# Nanobody design against a DUF86 domain-containing protein

The target is a DUF86 domain-containing protein from Blastochloris sulfoviridis.

Target sequence: MSSSCRSTSPGWHASSNGTPSMPTDRPAVRFQDIIEAIDSIRAYVGDMEPADLVEHTLVLDGVAYCLLRISEAAMKLGPAADTLAPGQPWPQIRTVGNWLRHRYDGVDIEIVRRIVWHDLDGLRAACARALETLGEQG

Starting nanobody, numbered sequentially rather than by an antibody scheme: QVQLQESGGGLVQPGGSLRLSCAASGSTIKNYVVGWYRQPPGKQREWVATITKKGGTSYADSVKGRFAISRDNAKNTVYLQMNDLKPEDTAVYYCNAISADSDSWGQGTQVTVSS

The predicted pose of the binder on its target:
């Protein structure tokens, strides 16, 4: 468990020692993890207005945890994310946890609101298409 | 499980063409989505093109119209046809084969575009 949270290098594109990027374990599982985290966020926010998020601390904590799950799955996907879901901002997705931990209050909330109400649908659709692509018969 | 070997790189003048091959062994390439990546000198590796199991293709904006990815499952090989090459295309090119359960990389082939 603890080893999966360790980050030892800046950015995945620049292999820390010039070695190739680590192979992605179970790409389909990682895309499914992202979809499930998105669906949890949708369930947590329900019909809430974006402005109300700051007043619902338990919901906000749940959303933040799901965003961290998305970030971890994106890190584990590595380059496979770009191969299978080109056009998504994978570098930003991988670093969303950094914004949540290094916050100025207004900035953190606005970033969370934008992701939840504006960015998740596109990401979910891209991950669903990636799963369809992986499941195709050749 | 699948093992990949790139070939076809070399030195070419601007405006020229090369065809890269990604030959698969140990398993049939038809079961994989295949991507091409490149790593320019001193820069990070970047995505170039993808071909799906059913032959759908996509390309990075920087190569659209000049590069074409294709697959020949009978020869267990994926190709990258590179036309109208520019000095900016100089890089080590890698192929990458992805299934639901695995992710495999080739060792790379050097492409150098210079006069």
């Amino acid at each position: 468990m603890s080893s999966s949270c360790r980050s030892t290098s800046p950015g995945w594109h620049a292999s820390s020692n010039g070695t190739p990027s680590m192979p992605t374990d179970r790409p389909a599982v990682r895309f499914q993890d992202i979809i499930e985290a998105i669906d949890s966020i949708r369930a947590y926010v329900g019909d809430m207005e974006p402005a109300d998020l700051v007043e619902h601390t338990l919901v906000l904590d749940g959303v933040a945890y799901c965003l961290l799950r998305i970030s971890e799955a994106a890190m584990k996907l590595g380059p496979a994310a770009d191969t299978l879901a080109p056009g998504q901002p994978w570098p930003q997705i991988r670093t969303v946890g950094n914004w949540l931990r290094h916050r100025y209050d207004g900035v953190d909330i606005e970033i969370v609101r934008r992701i939840v109400w504006h960015d998740l649908d596109g990401l979910r659709a891209a991950c669903a298409r990636a799963l369809e692509t992986l499941g195709e018969q050749g | 499980q699948v093992q990949l070997q790139e070939s076809g790189g070399g030195l070419v003048q601007p405006g020229g063409s090369l065809r890269l091959s990604c030959a698969a062994s140990g398993s049939t390439i038809k079961n994989y989505v295949v991507g091409w990546y490149r790593q320019p000198p001193g820069k990070q590796r970047e995505w170039v093109a993808t071909i799906t199991k059913k032959g759908g293709t996509s390309y990075a904006d920087s190569v659209k119209g000049r590069f074409a990815i294709s697959r020949d499952n009978a020869k267990n090989t994926v190709y990258l046809q590179m036309n109208d090459l520019k000095p900016e295309d100089t890089a080590v090119y890698y192929c990458n084969a992805i299934s639901a359960d695995s992710d495999s990389w080739g060792q790379g082939t050097q492409v150098t575009v210079s006069s």

Every statement about binding here comes from a prediction, and both structures and outcomes are computed rather than measured.

## The CDRs facing the target helices and tail

The first step pairs G35Y in CDR1 with I98L in CDR3. Binder G35 only grazes target T83, while I98 rests against target P27, A80, T83 and L84. Predicted binding is greatly reduced, so the starting design remains the running best. The variant has no reliable bound pose. A tyrosine ring may not fit where glycine sat, but its effect cannot be separated from that of I98L.

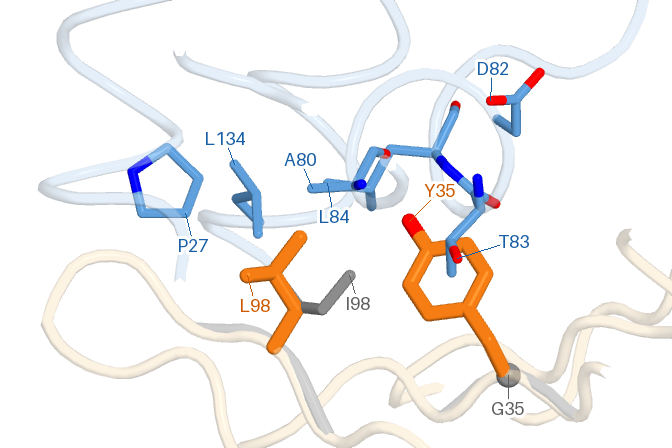
G35Y and I98L laid onto the earlier pose, with old side chains gray, new ones orange, and target residues including P27, A80, T83 and L84 blue. The close-ups each come from a single predicted structure, whose polar contacts are dashed; a bond that most other predictions lack is treated as absent in the text.

K54W replaces a CDR2 lysine that lies against E136 in the target's C-terminal tail. The result is a large predicted loss, and the nanobody can no longer be placed with confidence. A flexible, positive side chain probably suits this acidic neighbour better than a bulky, neutral ring.

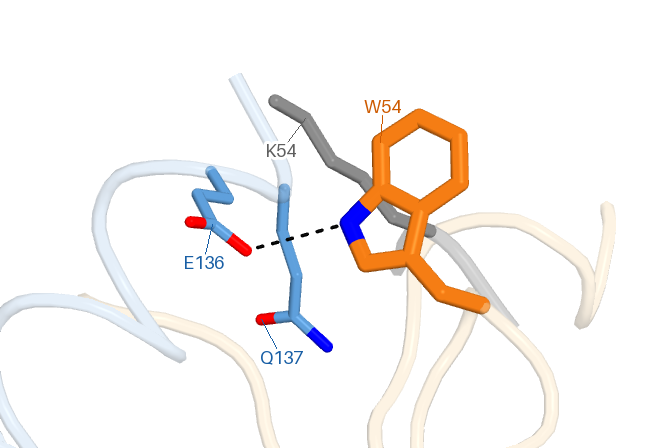
K54W beside target E136 and Q137.

V33S changes a CDR1 valine that contacts L84 and T133 on two target helices. Predicted affinity falls sharply. No dependable pose emerges, but valine may fit closely between these residues, in a way the smaller, polar serine cannot match.

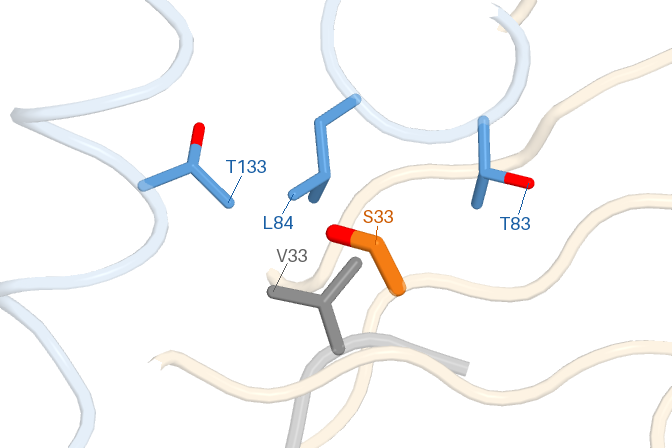
V33S with target T83, L84 and T133.

The next step combines V33L, at that same contact, with K53R in CDR2. Binder K53 hydrogen-bonds to the backbone of target L134 and E136 and leans on E136. The pair is predicted to be very damaging and leaves the binding mode uncertain. Both mutations preserve chemical character, which suggests a problem of shape, though either could be responsible.

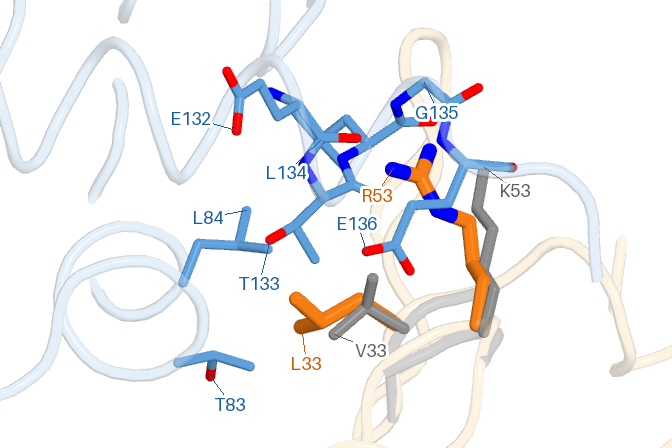
V33L and K53R laid onto the earlier pose, near target L84, T133, L134 and E136.

T50N in CDR2 comes with S99W in CDR3. Binder T50 sits against target T83 and hydrogen-bonds to its backbone, whereas S99 just brushes target P27 and L134. Together they are predicted to weaken binding greatly, and no clear pose results. Asparagine may fail to reproduce threonine's contacts, or tryptophan may lack room.

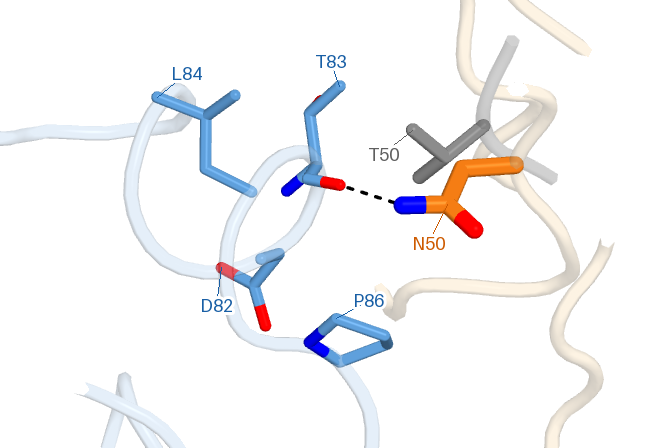
T50N with target D82, T83, L84 and P86.

S58P alters a CDR2 serine in faint contact with target P86. Predicted binding is reduced. The modelled complex is too uncertain to show why, although proline could distort the local strand by restricting the backbone and removing its amide hydrogen.

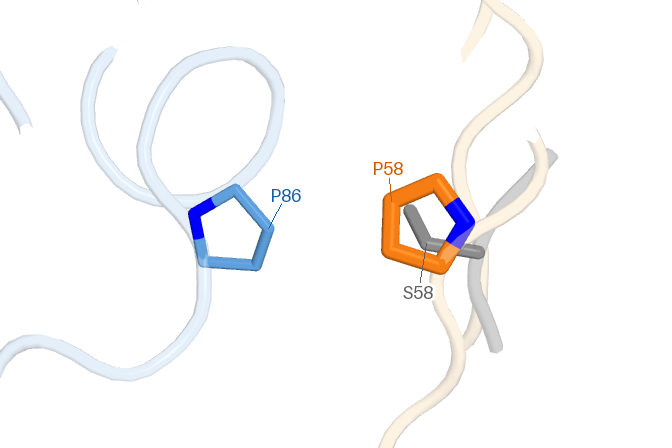
S58P next to target P86.

K53Q removes the charge from the binder residue that hydrogen-bonds to the backbone of target L134 and E136. Predicted binding is essentially unchanged, and the mutation is not kept. Glutamine still lies against target E136 and bonds to the backbone of T133 and E136. This suggests that a neutral hydrogen-bond donor can serve about as well as lysine here.

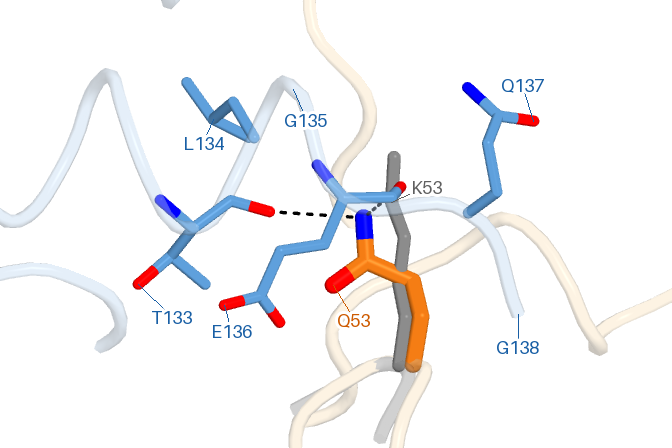
K53Q along the target stretch from T133 to G138.

## The CDR3 loop and neighbouring contacts

V33F is tried with D101S in CDR3. The valine contacts target L84 and T133, and the aspartate only skims target R26 and P27. Predicted affinity drops steeply, with no trustworthy pose to inspect. Phenylalanine may overfill the valine's space, though losing a negative charge near target R26 could also contribute.

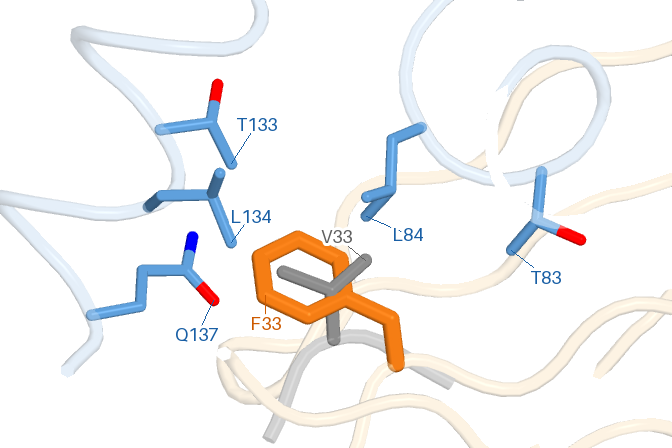
V33F near target T83, L84, T133 and L134.

K53Y and D103K change the lysine bonded to the backbone of target L134 and E136, and a CDR3 aspartate that scarcely reaches target A80. The outcome is a predicted loss. Binder Y53 lies against target L134, E136 and Q137 but makes none of the earlier hydrogen bonds. Binder K103 gains a salt bridge to target D25, contact with P27 and a hydrogen bond to the K76 backbone. The bonds lost at position 53 may outweigh these additions, but neither mutation is tested alone.

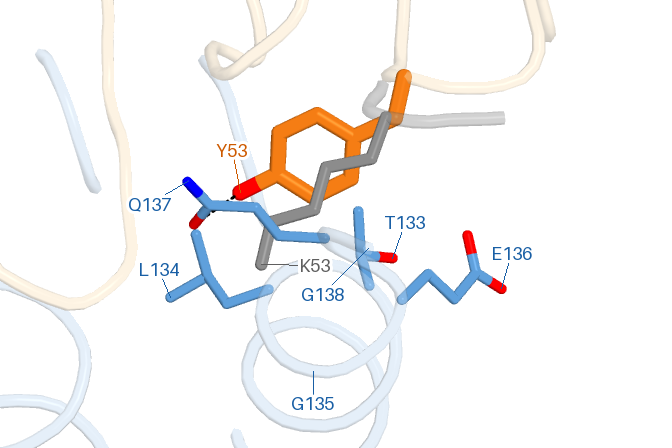
K53Y with target L134, E136, Q137 and their neighbours.

S102A removes the hydroxyl from a CDR3 serine that grazes target P27. It is predicted to be tolerated, with no clear gain, so the starting design is still the running best. Alanine makes only marginal contact with target D25 and P27, and the hydroxyl appears to contribute little.

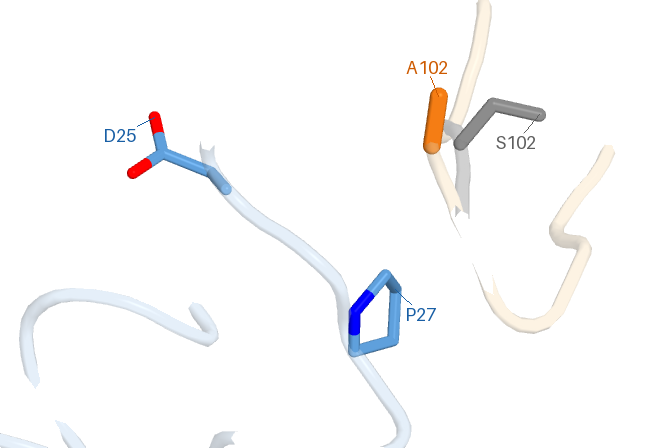
S102A near target D25 and P27.

I98Q and D103N both lie in CDR3. Binder I98 contacts target P27, A80, T83 and L84, while D103 lightly touches A80. Predicted binding is improved, and both mutations are carried forward into the new running best. Binder Q98 rests on target A80 and L84, N103 has no steady target contact, and framework Y37 stops packing against target T83. These contacts do not explain the gain, and neither mutation can be credited individually.

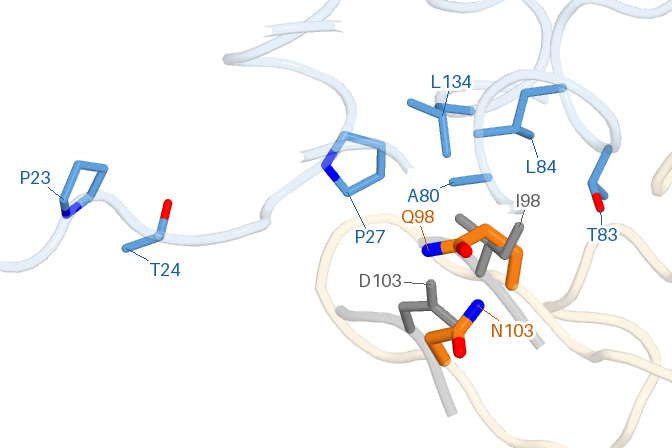
I98Q and D103N with target P27, A80, T83 and L84.

A100F enlarges a CDR3 alanine that, in the running best, only brushes target R26, P27 and L134. A large predicted loss follows, and the pose becomes unreliable. The ring may crowd the target or reshape the loop, since light contact does not necessarily mean spare room.

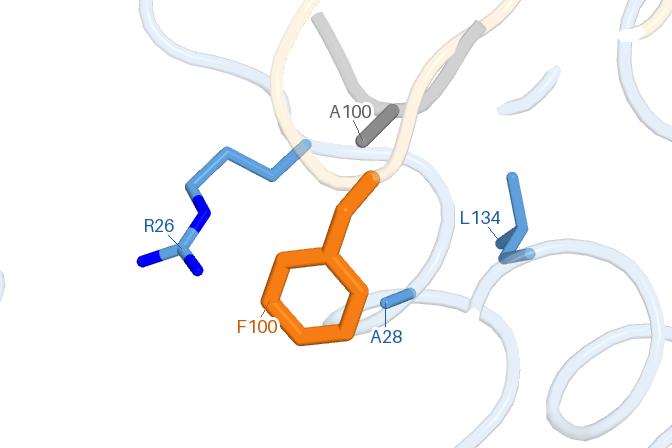
A100F beside target R26, A28 and L134.

S58E is paired with S99I. Binder S58 now sits against target P86, and S99 remains at the fringe of target P27 and L134. Predicted binding is much reduced, without a credible bound arrangement. Glutamate may be a poor neighbour for the nonpolar proline, or the branched isoleucine may disturb CDR3.

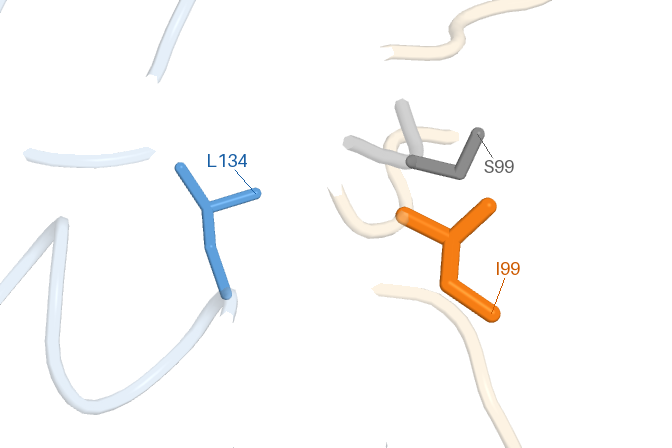
S99I next to target L134.

## The surface around target T83 and L84

V33L and G35V enlarge two CDR1 residues. In the running best, V33 contacts target L84 and G35 grazes target T83. The combination is predicted to weaken binding severely and yields no settled pose. Extra bulk at either position could hold the target helix away from the nanobody.

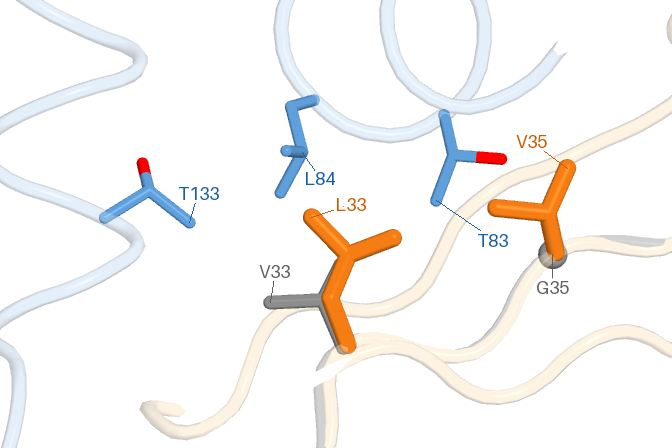
V33L and G35V laid onto the earlier pose, with target T83, L84 and T133.

G35I and T50D both face target T83, which the glycine skims and the threonine holds through packing and a hydrogen bond to its backbone. Predicted affinity falls far below that of the running best. No new contacts can be read with confidence. Crowding by isoleucine and burial of the aspartate's charge are both plausible causes.

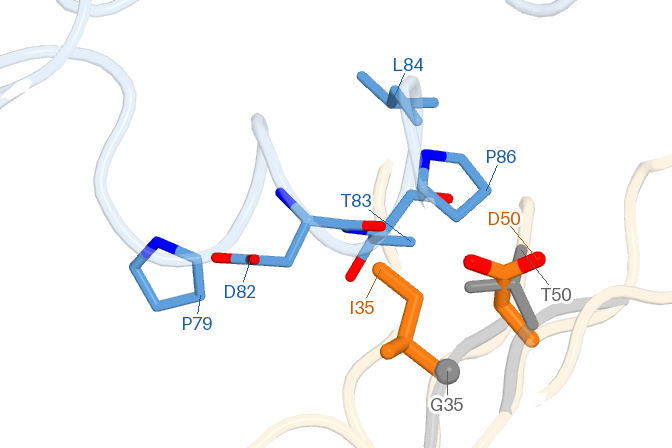
G35I and T50D laid onto the earlier pose, near target P79, D82, T83, L84 and P86.

V33I adds a single carbon to the binder side chain that meets target L84. It is predicted to be highly damaging, and the nanobody's placement is uncertain. As the smaller serine also gives a large predicted loss on its own, the site seems to need valine's particular size and shape.

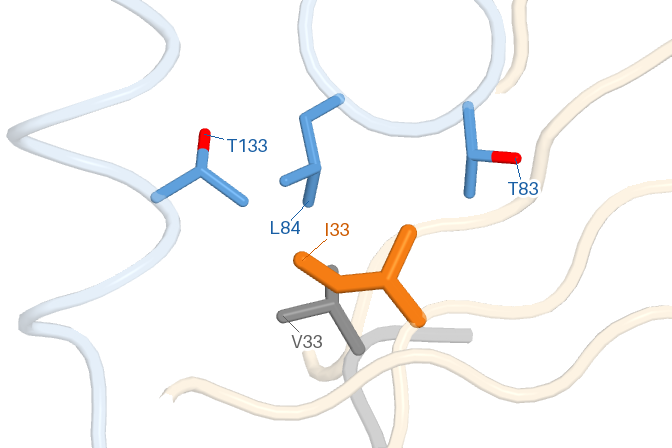
V33I with target T83, L84 and T133.

T50I changes only the threonine that rests on target T83 and bonds to its backbone. Predicted binding is strongly reduced, with no convincing pose. Isoleucine keeps the branching but is larger and has no hydroxyl, so the likely cost is the lost hydrogen bond, a poorer fit, or both.

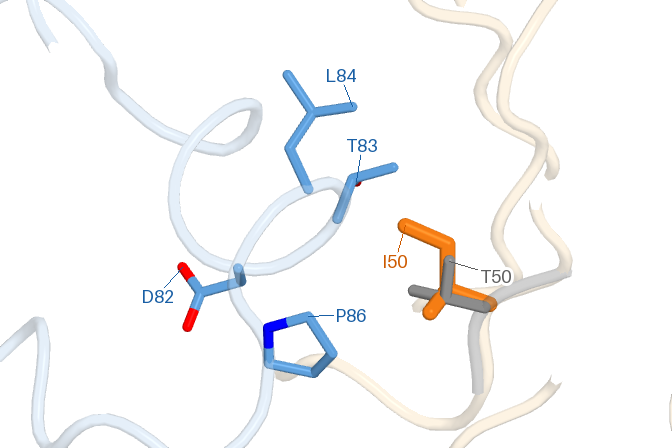
T50I with target D82, T83, L84 and P86.

N96Y replaces an asparagine at the base of CDR3 that hydrogen-bonds to target T83. Predicted affinity rises greatly, and the mutation joins the running best. Tyrosine gives up that bond and packs against target P79 and T83, while binder Q98 loses its contact with target L84. The ring probably covers the proline and the nonpolar part of the threonine well enough to more than repay the lost bond.

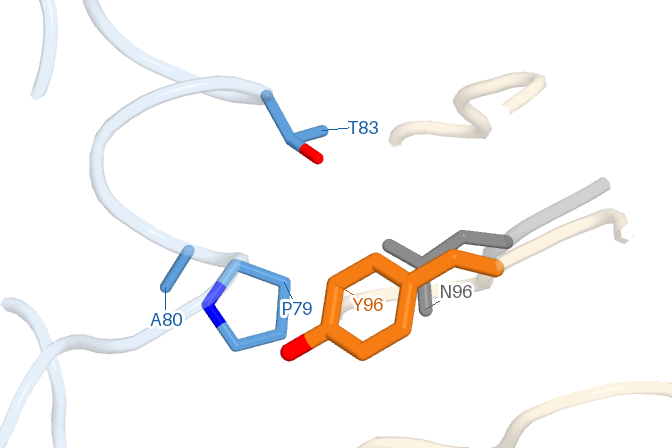
N96Y with target P79, A80 and T83.

## The whole interface

The best design overall carries N96Y, I98Q and D103N. Its predicted binding is greatly improved over the start, and its interface is modelled with confidence.

Final sequence: QVQLQESGGGLVQPGGSLRLSCAASGSTIKNYVVGWYRQPPGKQREWVATITKKGGTSYADSVKGRFAISRDNAKNTVYLQMNDLKPEDTAVYYCYAQSADSNSWGQGTQVTVSS

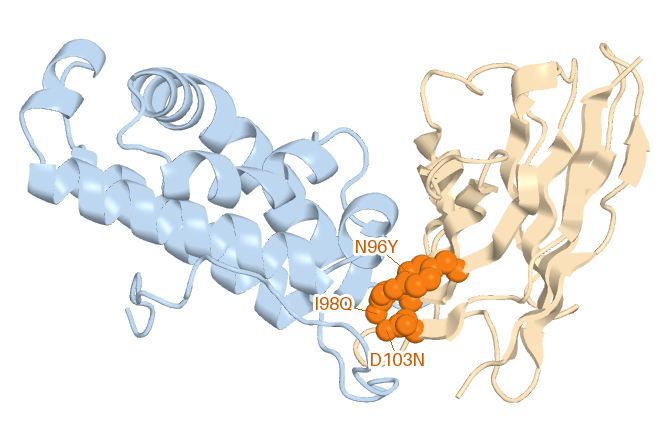
The final complex, with the target pale blue, the binder pale orange and the side chains that differ from the start as orange spheres.

The predictions favor aromatic side chains along the target stretch from P79 to P86. Binder Y96 covers target P79 and T83, W105 meets target P79, and W47 lies against target D82 and P86. Binder Y37 contacts target P79 and D82 and hydrogen-bonds to P79 and T83. Among these rings, the predictions prefer small, closely fitting residues: valine at 33 against target L84, threonine at 50 bonded to the target T83 backbone, and probably glycine at 35, which is only ever changed alongside another mutation.

Toward the target's tail, binder T52 rests on target T133. The predictions favor lysine over tryptophan at 54 beside target E136, and a flexible hydrogen-bond donor, lysine or glutamine, at 53. In CDR3 they favor Q98 and N103 as a pair, with Q98 against target P27 and A80 in the final model, and they accept serine or alanine at 102.

The predictions argue against resizing binder V33, replacing T50, or placing proline at 58 or phenylalanine at 100. Bulk at 35 and 99 also looks unfavorable, though that evidence comes only from paired mutations.